The site on this bacterial dinitrogenase iron-molybdenum cofactor biosynthesis protein poses a mixed chemical problem. Its strands and neighbouring helix place hydrophobic side chains beside charged and polar groups, so a binder must cover oily surface without depriving those groups of partners. The binder here is a 126-residue nanobody. All structures, and all gains and losses in binding, are computational estimates rather than measurements.

Target sequence: MLIGISIRGDHLDAPVDLRLGRAQMFLLVDSDTEQFKTLDPGAGQIQHGAGIQTAQMLLKAGVKAVISGDCGPKAFQVFQAAQVPLYSVTGGTAREALAAWRRQELPVIGQPGGMGHA

Starting design: QVQLQESGGGLVQAGGSLTLSCAVSGLTVSRTDMGWFRQAPGKEREFVAAISSSGGSTYYTDSVKGRFTISRDNAKNTVFLQMNSLKPEDTAVYYCAADRVRGSGFTTTEVFYGYWGQGTQVTVSS

Co-folded model of the target and the binder:
């Protein structure tokens, strides 16, 4: 399935970016083959609604789950309405996060964890 | 309203050739990674060939390298699969597919292809 991971960099070995709505980049990875693309969310160019726009871009790309550190309340509502689960990590690389997701070791985010960064 | 319509399938003897076409509307093939996938009876759909939007690089699964050629005609917004030296194991429904993701990089896995045609049957007799 297609997984979106917030990262700082452009590769599976890039560190996870713990802020979904202001992430530098997203890794879009096939969880079965580990083939991937990168998606620049453009969040730094937006004064308002960066988290909403990022969520909408990921949904349009066809992600079935998202891995990040936290999620603002407006972005969370977008993912919840689309029934796309959010998983939490505290650090490490995208590769480590994907492996932990496969082992079902990542907690699901059930409510917004931080203040919106719009 | 993206539409992909395959044509050119049929029955062919082993060693023969076919050209498949995929007419595309609702997106621009020169700006989209385009691919061909196939599904044989009782098997999962597998990657066959792709042409990238960036530079037009082509990719093939090992079993078709040297026999199949993917190409595009940007003026006609059409993608082609030239299939030569056909074998009975090439028998499948062939699908044209378009990448949904506007990002950097290239992949051969179907999870990135969000638009699909209905398929065209290719049958290679021994």
């Amino acid at each position: 399935m297609l997984i979106g991971i917030s990262i700082r960099g452009d590769h599976l070995d890039a560190p996870v970016d713990l802020r979904l709505g202001r992430a530098q980049m997203f890794l879009l990875v096939d969880s079965d083959t580990e083939q991937f693309k990168t998606l620049d969310p453009g969040a730094g160019q937006i004064q308002h609604g960066a988290g909403i726009q990022t969520a909408q871009m990921l949904l349009k790309a066809g992600v079935k789950a998202v891995i990040s550190g936290d999620c603002g309340p407006k972005a969370f509502q977008v993912f919840q309405a689309a029934q796309v689960p959010l998983y939490s990590v505290t650090g490490g690389t995208a590769r480590e996060a994907l492996a932990a997701w496969r082992r079902q070791e990542l907690p699901v985010i059930g409510q917004p964890g931080g203040m919106g960064h719009a | 309203q993206v539409q992909l319509q395959e044509s050119g399938g049929g029955l062919v003897q082993a060693g023969g050739s076919l050209t498949l076409s995929c007419a595309v509307s609702g997106l621009t093939v020169s700006r989209t990674d385009m691919g061909w996938f196939r599904q044989a009876p009782g098997k999962e759909r597998e990657f066959v060939a792709a042409i990238s939007s960036s530079g037009g690089s082509t990719y093939y699964t090992d079993s078709v390298k040297g026999r199949f050629t993917i190409s595009r005609d940007n003026a006609k917004n059409t993608v082609f699969l030239q299939m030569n030296s056909l074998k009975p194991e090439d028998t499948a429904v062939y699908y044209c597919a378009a990448d949904r993701v506007r990002g950097s990089g290239f992949t051969t896995t179907e999870v990135f292809y969000g638009y699909w045609g209905q398929g065209t049957q290719v049958t290679v007799s021994s």

Numbering is sequential along each chain and follows no antibody scheme. The starting design, which is the first running best, engages the site mainly through its CDR3 loop (including positions 99 to 112). Binder Phe112 lies against target Leu2, Leu28, Val29, Gln35, Phe36 and Lys37, while binder Asp33, in CDR1, and Asp99 form salt bridges with that lysine.

## Design 1

With Asp99 to Phe, Arg102 to Pro and Phe112 to Val in place, the binder is predicted to bind far worse. No reliable pose emerges. Phenylalanine cannot keep the salt bridge to target Lys37, and valine probably covers less of the strands than Phe112 does. Binder Arg102 only grazes target Leu39, although proline could distort the loop.

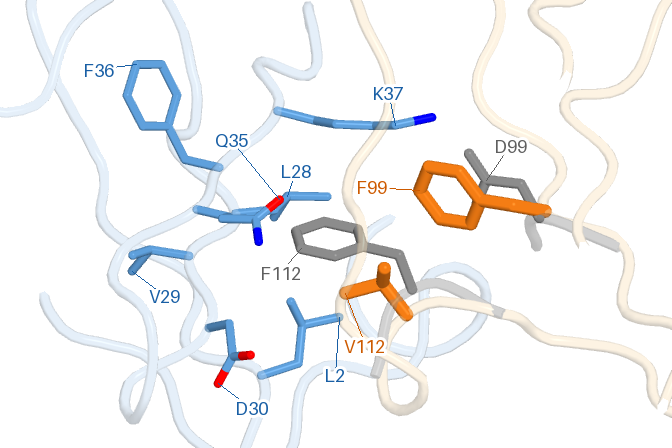
Phe112 to Val and Asp99 to Phe are laid onto the earlier pose near target Leu28 and Lys37, with old side chains gray, new ones orange and target residues blue. These views use one predicted model apiece and draw its polar contacts as dashes; a bond that most other predictions lack is treated as absent in the text.

## Design 2

If the binder is given Thr109 to Glu and Val111 to Ile, it is expected to bind much worse. Both original residues rest against target Asp30, with which the threonine forms a hydrogen bond. The variant cannot be placed with confidence, perhaps because glutamate brings a negative charge beside that aspartate.

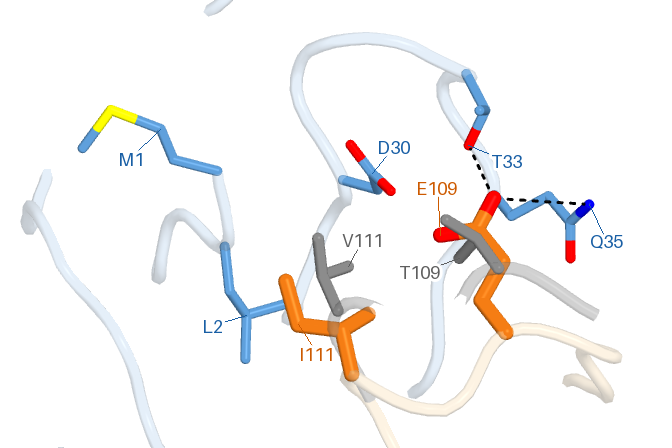
Thr109 to Glu and Val111 to Ile are shown with target Leu2, Asp30 and Gln35.

## Design 3

The set Arg102 to Lys, Ser104 to Tyr and Thr109 to Val is predicted to underperform the running best by a wide margin. Its binding geometry is uncertain. Valine resembles threonine in shape but lacks the hydroxyl that bonds to target Asp30. A bulky tyrosine might also disturb the backbone pairing of binder position 104 with target Thr38.

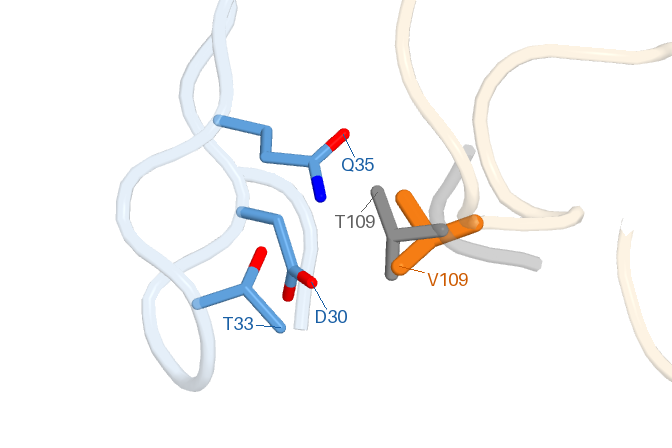
Thr109 to Val is shown with target Asp30, Thr33 and Gln35.

## Design 4

Together, Asp33 to Ser, Asp99 to Gln and Phe106 to His are predicted to weaken binding sharply. Both acidic partners of target Lys37 become neutral, and no dependable pose remains. The lost charge is a likelier cause than the change at binder Phe106, which only brushes that lysine.

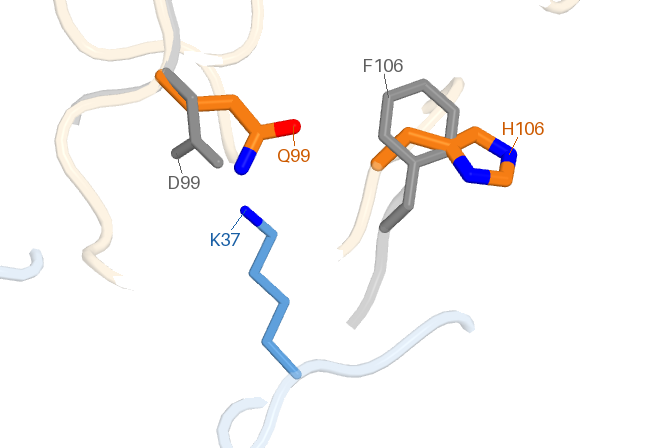
Asp99 to Gln and Phe106 to His are laid onto the earlier pose beside target Lys37.

## Design 5

The computed affinity of the variant with Arg100 to Tyr, Val111 to Ile and Phe112 to Tyr comes out far behind the running best. Beforehand, binder Arg100 lies against target Ala61 and Gly62, and binder Val111 against target Asp30. A hydroxyl may fit poorly in the largely hydrophobic seat of binder Phe112, but without a trustworthy pose this is conjecture.

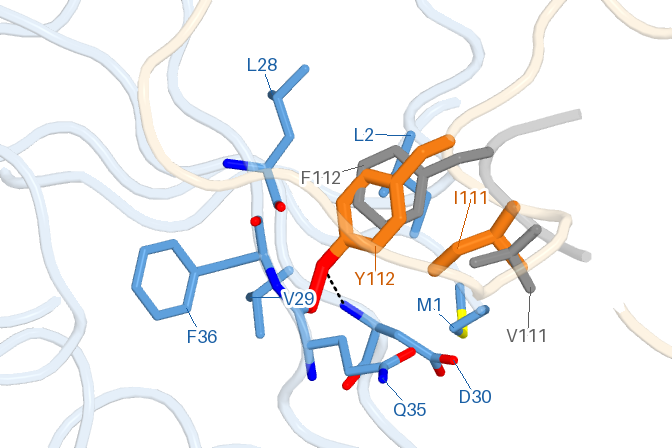
Phe112 to Tyr and Val111 to Ile are shown with target Leu2, Leu28 and Asp30.

## Design 6

Carrying Asp99 to Glu, Arg102 to Ser and Ser104 to Lys, the binder is predicted to bind more readily, and this design becomes the running best. Glu99 keeps the salt bridge to target Lys37 and now also packs against it, plausibly through its extra methylene. Lys104 retains the backbone hydrogen bond with target Thr38, and Ser102 remains peripheral. Binder Val101 trades target Leu28 and Lys37 for Leu39 and Lys60, and binder Arg100 also reaches Lys60. No single substitution can take the credit.

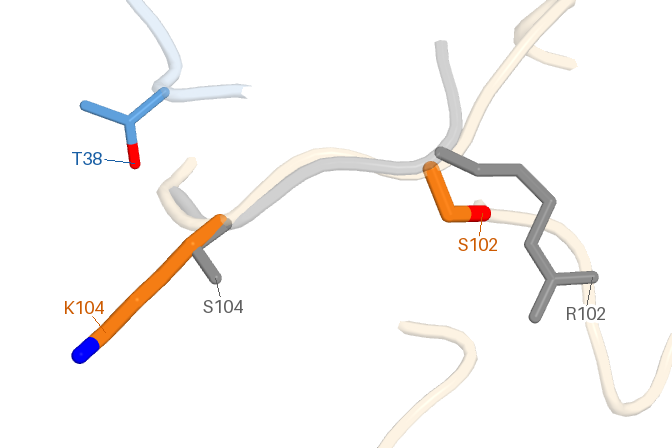
Ser104 to Lys and Arg102 to Ser are shown with target Thr38.

## Design 7

With Thr107 to Pro, Thr109 to Glu and Val111 to Pro in place, predicted binding is far worse. No convincing pose is found. In the running best, Thr107 contacts target Phe36 and Lys37, and Val111 contacts target Leu2 and Asp30. Prolines may bend this stretch out of shape, while glutamate again risks repelling target Asp30.

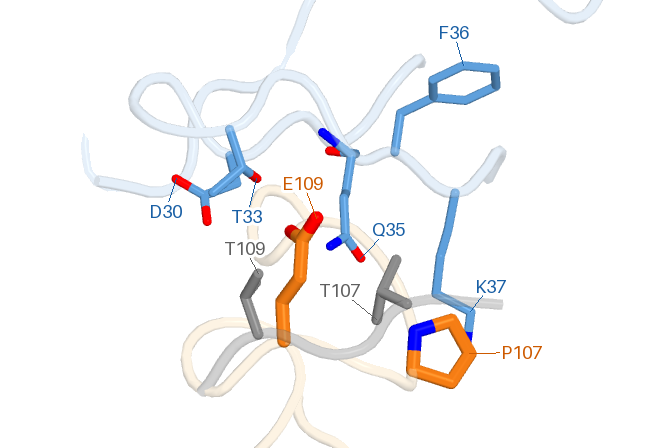
Thr109 to Glu and Thr107 to Pro are laid onto the earlier pose near target Asp30, Phe36 and Lys37.

## Design 8

If the binder is given Val101 to Ile, Gly105 to Ser and Phe106 to Leu, it is expected to bind worse. Ile101 gains a backbone hydrogen bond to target Lys37 and stays on Ala61, but leaves Leu39 and Lys60. The backbone bond between binder Lys104 and target Thr38 also disappears. Binder positions 105 and 106 hardly meet the target before or after, so they may act through loop shape.

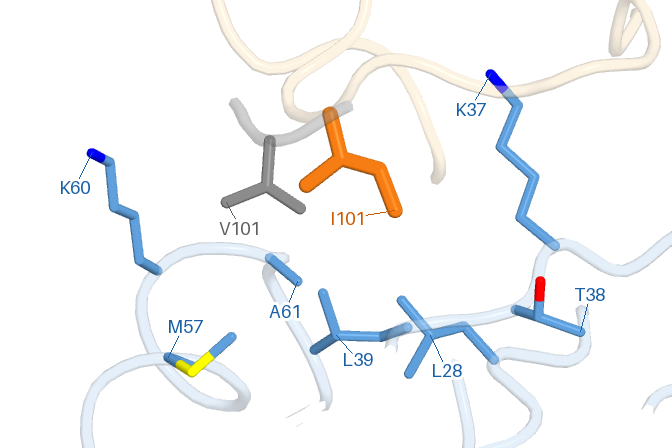
Val101 to Ile is shown with target Lys37, Leu39, Lys60 and Ala61.

## Design 9

The set Val101 to Gln, Lys104 to Ser and Thr108 to Lys is predicted to fall well short of the running best. Gln101 still meets target Leu39, Lys60 and Ala61, but its amide probably suits this largely nonpolar patch poorly. Lys108 keeps the backbone hydrogen bond to target Gln35 and loses the side-chain one, whereas Ser104 preserves the pairing with target Thr38.

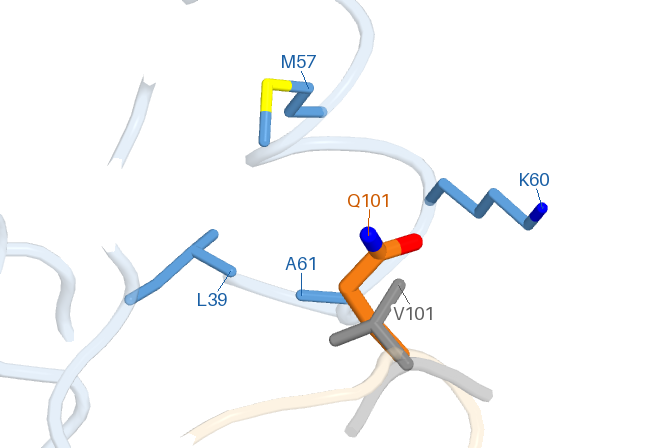
Val101 to Gln is shown with target Leu39, Met57, Lys60 and Ala61.

## Design 10

Lys104 to Arg and Thr107 to Tyr are predicted to weaken binding greatly. Arg104 maintains the backbone bond with target Thr38, but Tyr107 makes no lasting contact where threonine lies on target Phe36 and Lys37. Binder Glu99, Thr109 and Phe112 each lose some packing too, suggesting that the large ring unsettles the loop.

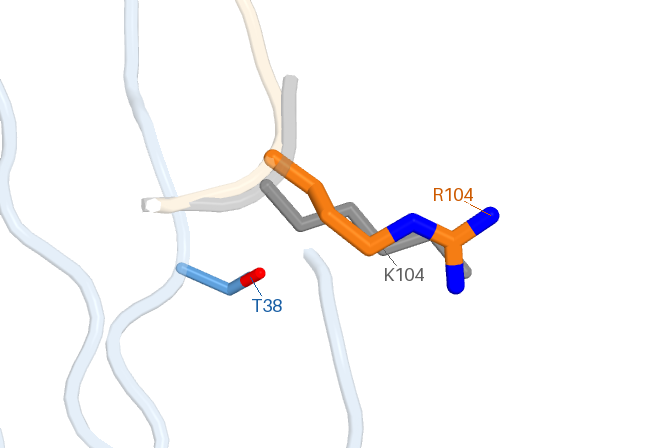
Lys104 to Arg is shown with target Thr38.

## Design 11

The modelled affinity of the variant with Glu99 to Leu, Arg100 to Ile and Thr108 to Ser comes out behind the running best. Leu99 still lies against target Lys37 but cannot form the salt bridge, a plausible cause given that Ile100 and Ser108 keep their predecessors' contacts. Binder Val101 also shifts from target Lys60 and Ala61 to Leu28. New contacts, including a backbone bond from binder Gly103 to target Lys37, apparently do not compensate.

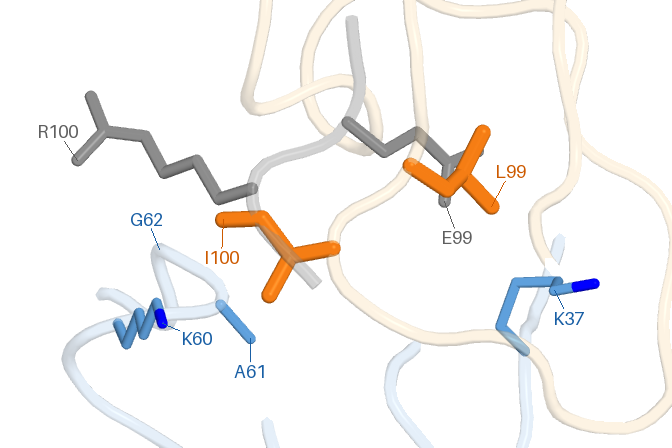
Arg100 to Ile and Glu99 to Leu are shown with target Lys37, Lys60 and Ala61.

## Design 12

Carrying Val101 to Ile, Phe106 to Tyr and Phe112 to Tyr, the binder is predicted to bind much less readily. Tyr112 gains hydrogen bonds to the backbone of target Leu28, Asp30 and Gln35, yet stops packing against Val29, Gln35 and Phe36. Those bonds may not repay the lost fit and the cost of taking a hydroxyl out of water. Ile101 retains only target Ala61, and Tyr106 stays marginal.

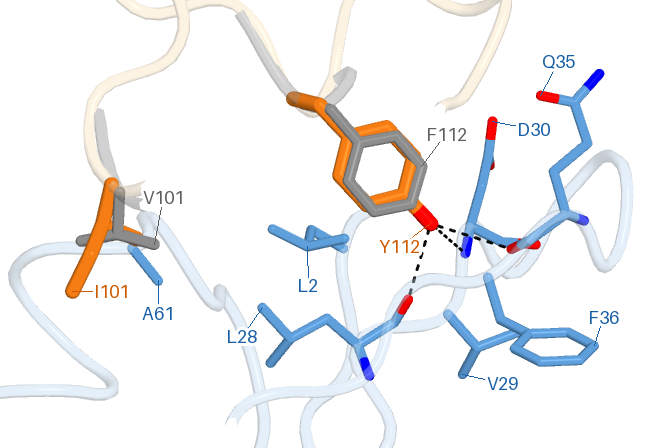
Phe112 to Tyr and Val101 to Ile are shown with target Leu28, Asp30, Gln35 and Ala61.

## Design 13

With Glu99 to Ser, Lys104 to Ser and Thr109 to Glu in place, the binder is expected to bind far worse. Its pose is unresolved. Serine at position 104 pairs with target Thr38 in the starting design, so suspicion falls on removing the acid beside target Lys37 and adding one beside target Asp30.

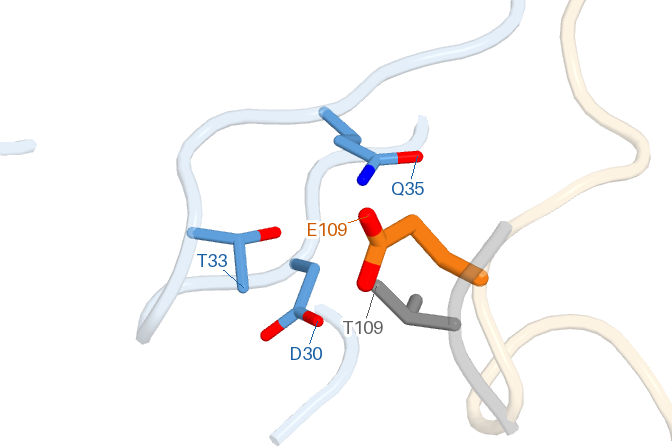
Thr109 to Glu is laid onto the earlier pose near target Asp30, Thr33 and Gln35.

## Design 14

If the binder is given Gly105 to Trp and Thr109 to Tyr, predicted binding drops steeply. Gly105 originally skims target Lys37, while Thr109 bonds to target Asp30 and touches Thr33. The variant has no well-defined pose, possibly because large aromatic rings crowd places that small residues occupy.

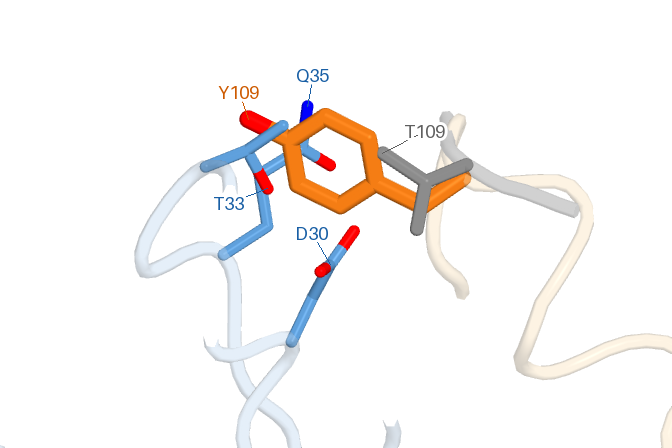
Thr109 to Tyr is laid onto the earlier pose near target Asp30, Thr33 and Gln35.

## Design 15

The pair Val101 to Ile and Thr108 to Ser is predicted to outperform the running best, and both substitutions are carried forward. Ile101 keeps target Leu39, Lys60 and Ala61 and extends to Met57, while Ser108 preserves the hydrogen bonding to target Gln35. Binder Phe112 loses contact with target Asp30. Fuller hydrophobic packing may explain the gain, but Ile101 also appears in Designs 8 and 12, so any benefit seems to depend on the surrounding loop.

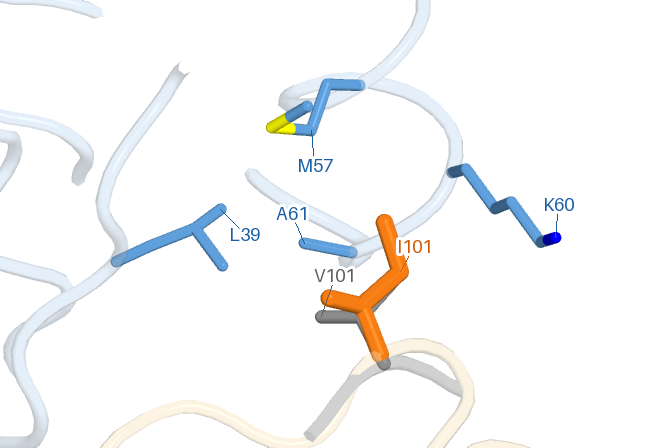
Val101 to Ile is shown with target Leu39, Met57, Lys60 and Ala61.

## Design 16

Ile101 to Tyr, Gly105 to Asp and Phe112 to Ile are predicted to weaken binding severely. No credible pose results. Tyrosine may be too large for the patch around target Leu39 and Ala61, and isoleucine lacks the flat ring that spans target Leu28 and Phe36. Replacing binder Gly105 could also restrict the backbone.

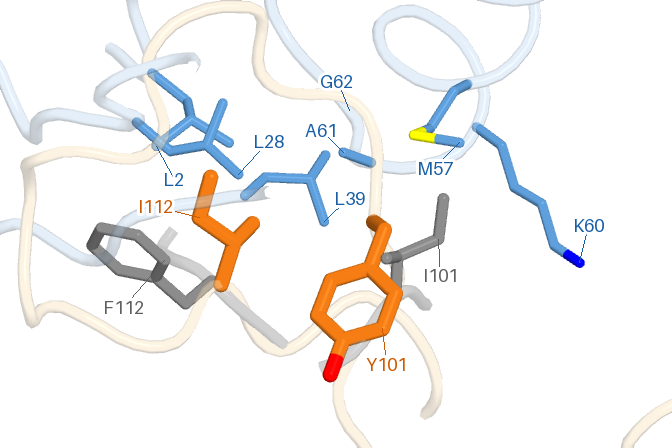
Ile101 to Tyr and Phe112 to Ile are laid onto the earlier pose near target Leu2, Leu28, Leu39 and Ala61.

## Design 17

The computed affinity of the variant with Asp33 to Trp, Ser52 to Glu and Thr109 to Ser comes out ahead, making it the running best. Trp33 gives up the CDR1 salt bridge and only grazes target Lys37, and binder position 52, in CDR2, has no persistent contact before or after. Ser109 keeps the hydrogen bond to target Asp30 but leaves Thr33 and Gln35. Binder Gly105 gains a backbone bond to target Lys37, while Ile101 loses target Met57. These contacts do not clearly explain the improvement.

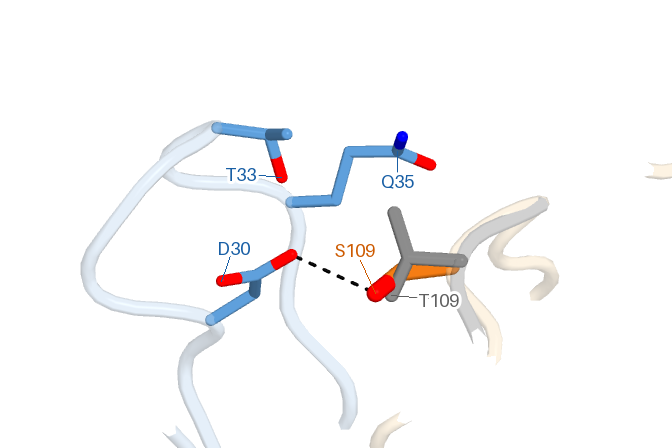
Thr109 to Ser is shown with target Asp30, Thr33 and Gln35.

## What the predictions favor

Design 17 is the best overall and is predicted to bind far better than the start. It combines the substitutions of Designs 6, 15 and 17.

Final design: QVQLQESGGGLVQAGGSLTLSCAVSGLTVSRTWMGWFRQAPGKEREFVAAIESSGGSTYYTDSVKGRFTISRDNAKNTVFLQMNSLKPEDTAVYYCAAERISGKGFTSSEVFYGYWGQGTQVTVSS

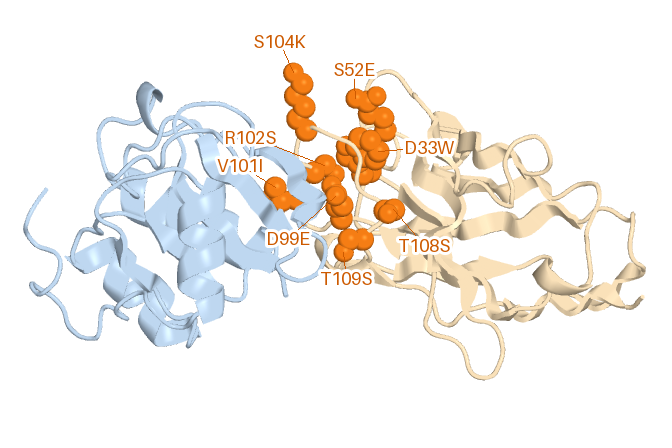
The final complex is shown with the target pale blue, the binder pale orange and side chains that differ from the start as orange spheres.

The predictions favor an interface carried by CDR3. They prefer an acid at binder position 99, glutamate in the best design, to pair with target Lys37, whereas the acid at binder position 33 appears dispensable. Binder Phe112 covers the strands around target Leu28, and a branched aliphatic residue at binder position 101 suits target Leu39, Lys60 and Ala61. Small hydroxyl side chains at binder positions 107 to 109 serve target Gln35 and Asp30, while binder Lys104 and Gly105 bond through their backbones to target Thr38 and Lys37.

Designs fare worse in the predictions when they neutralize binder position 99, replace Phe112, Gly105 or Thr107, put glutamine or tyrosine at 101, or take the small hydroxyl side chain from 108 or 109. Because every design changes several residues at once, these preferences remain inferences from the pattern as a whole.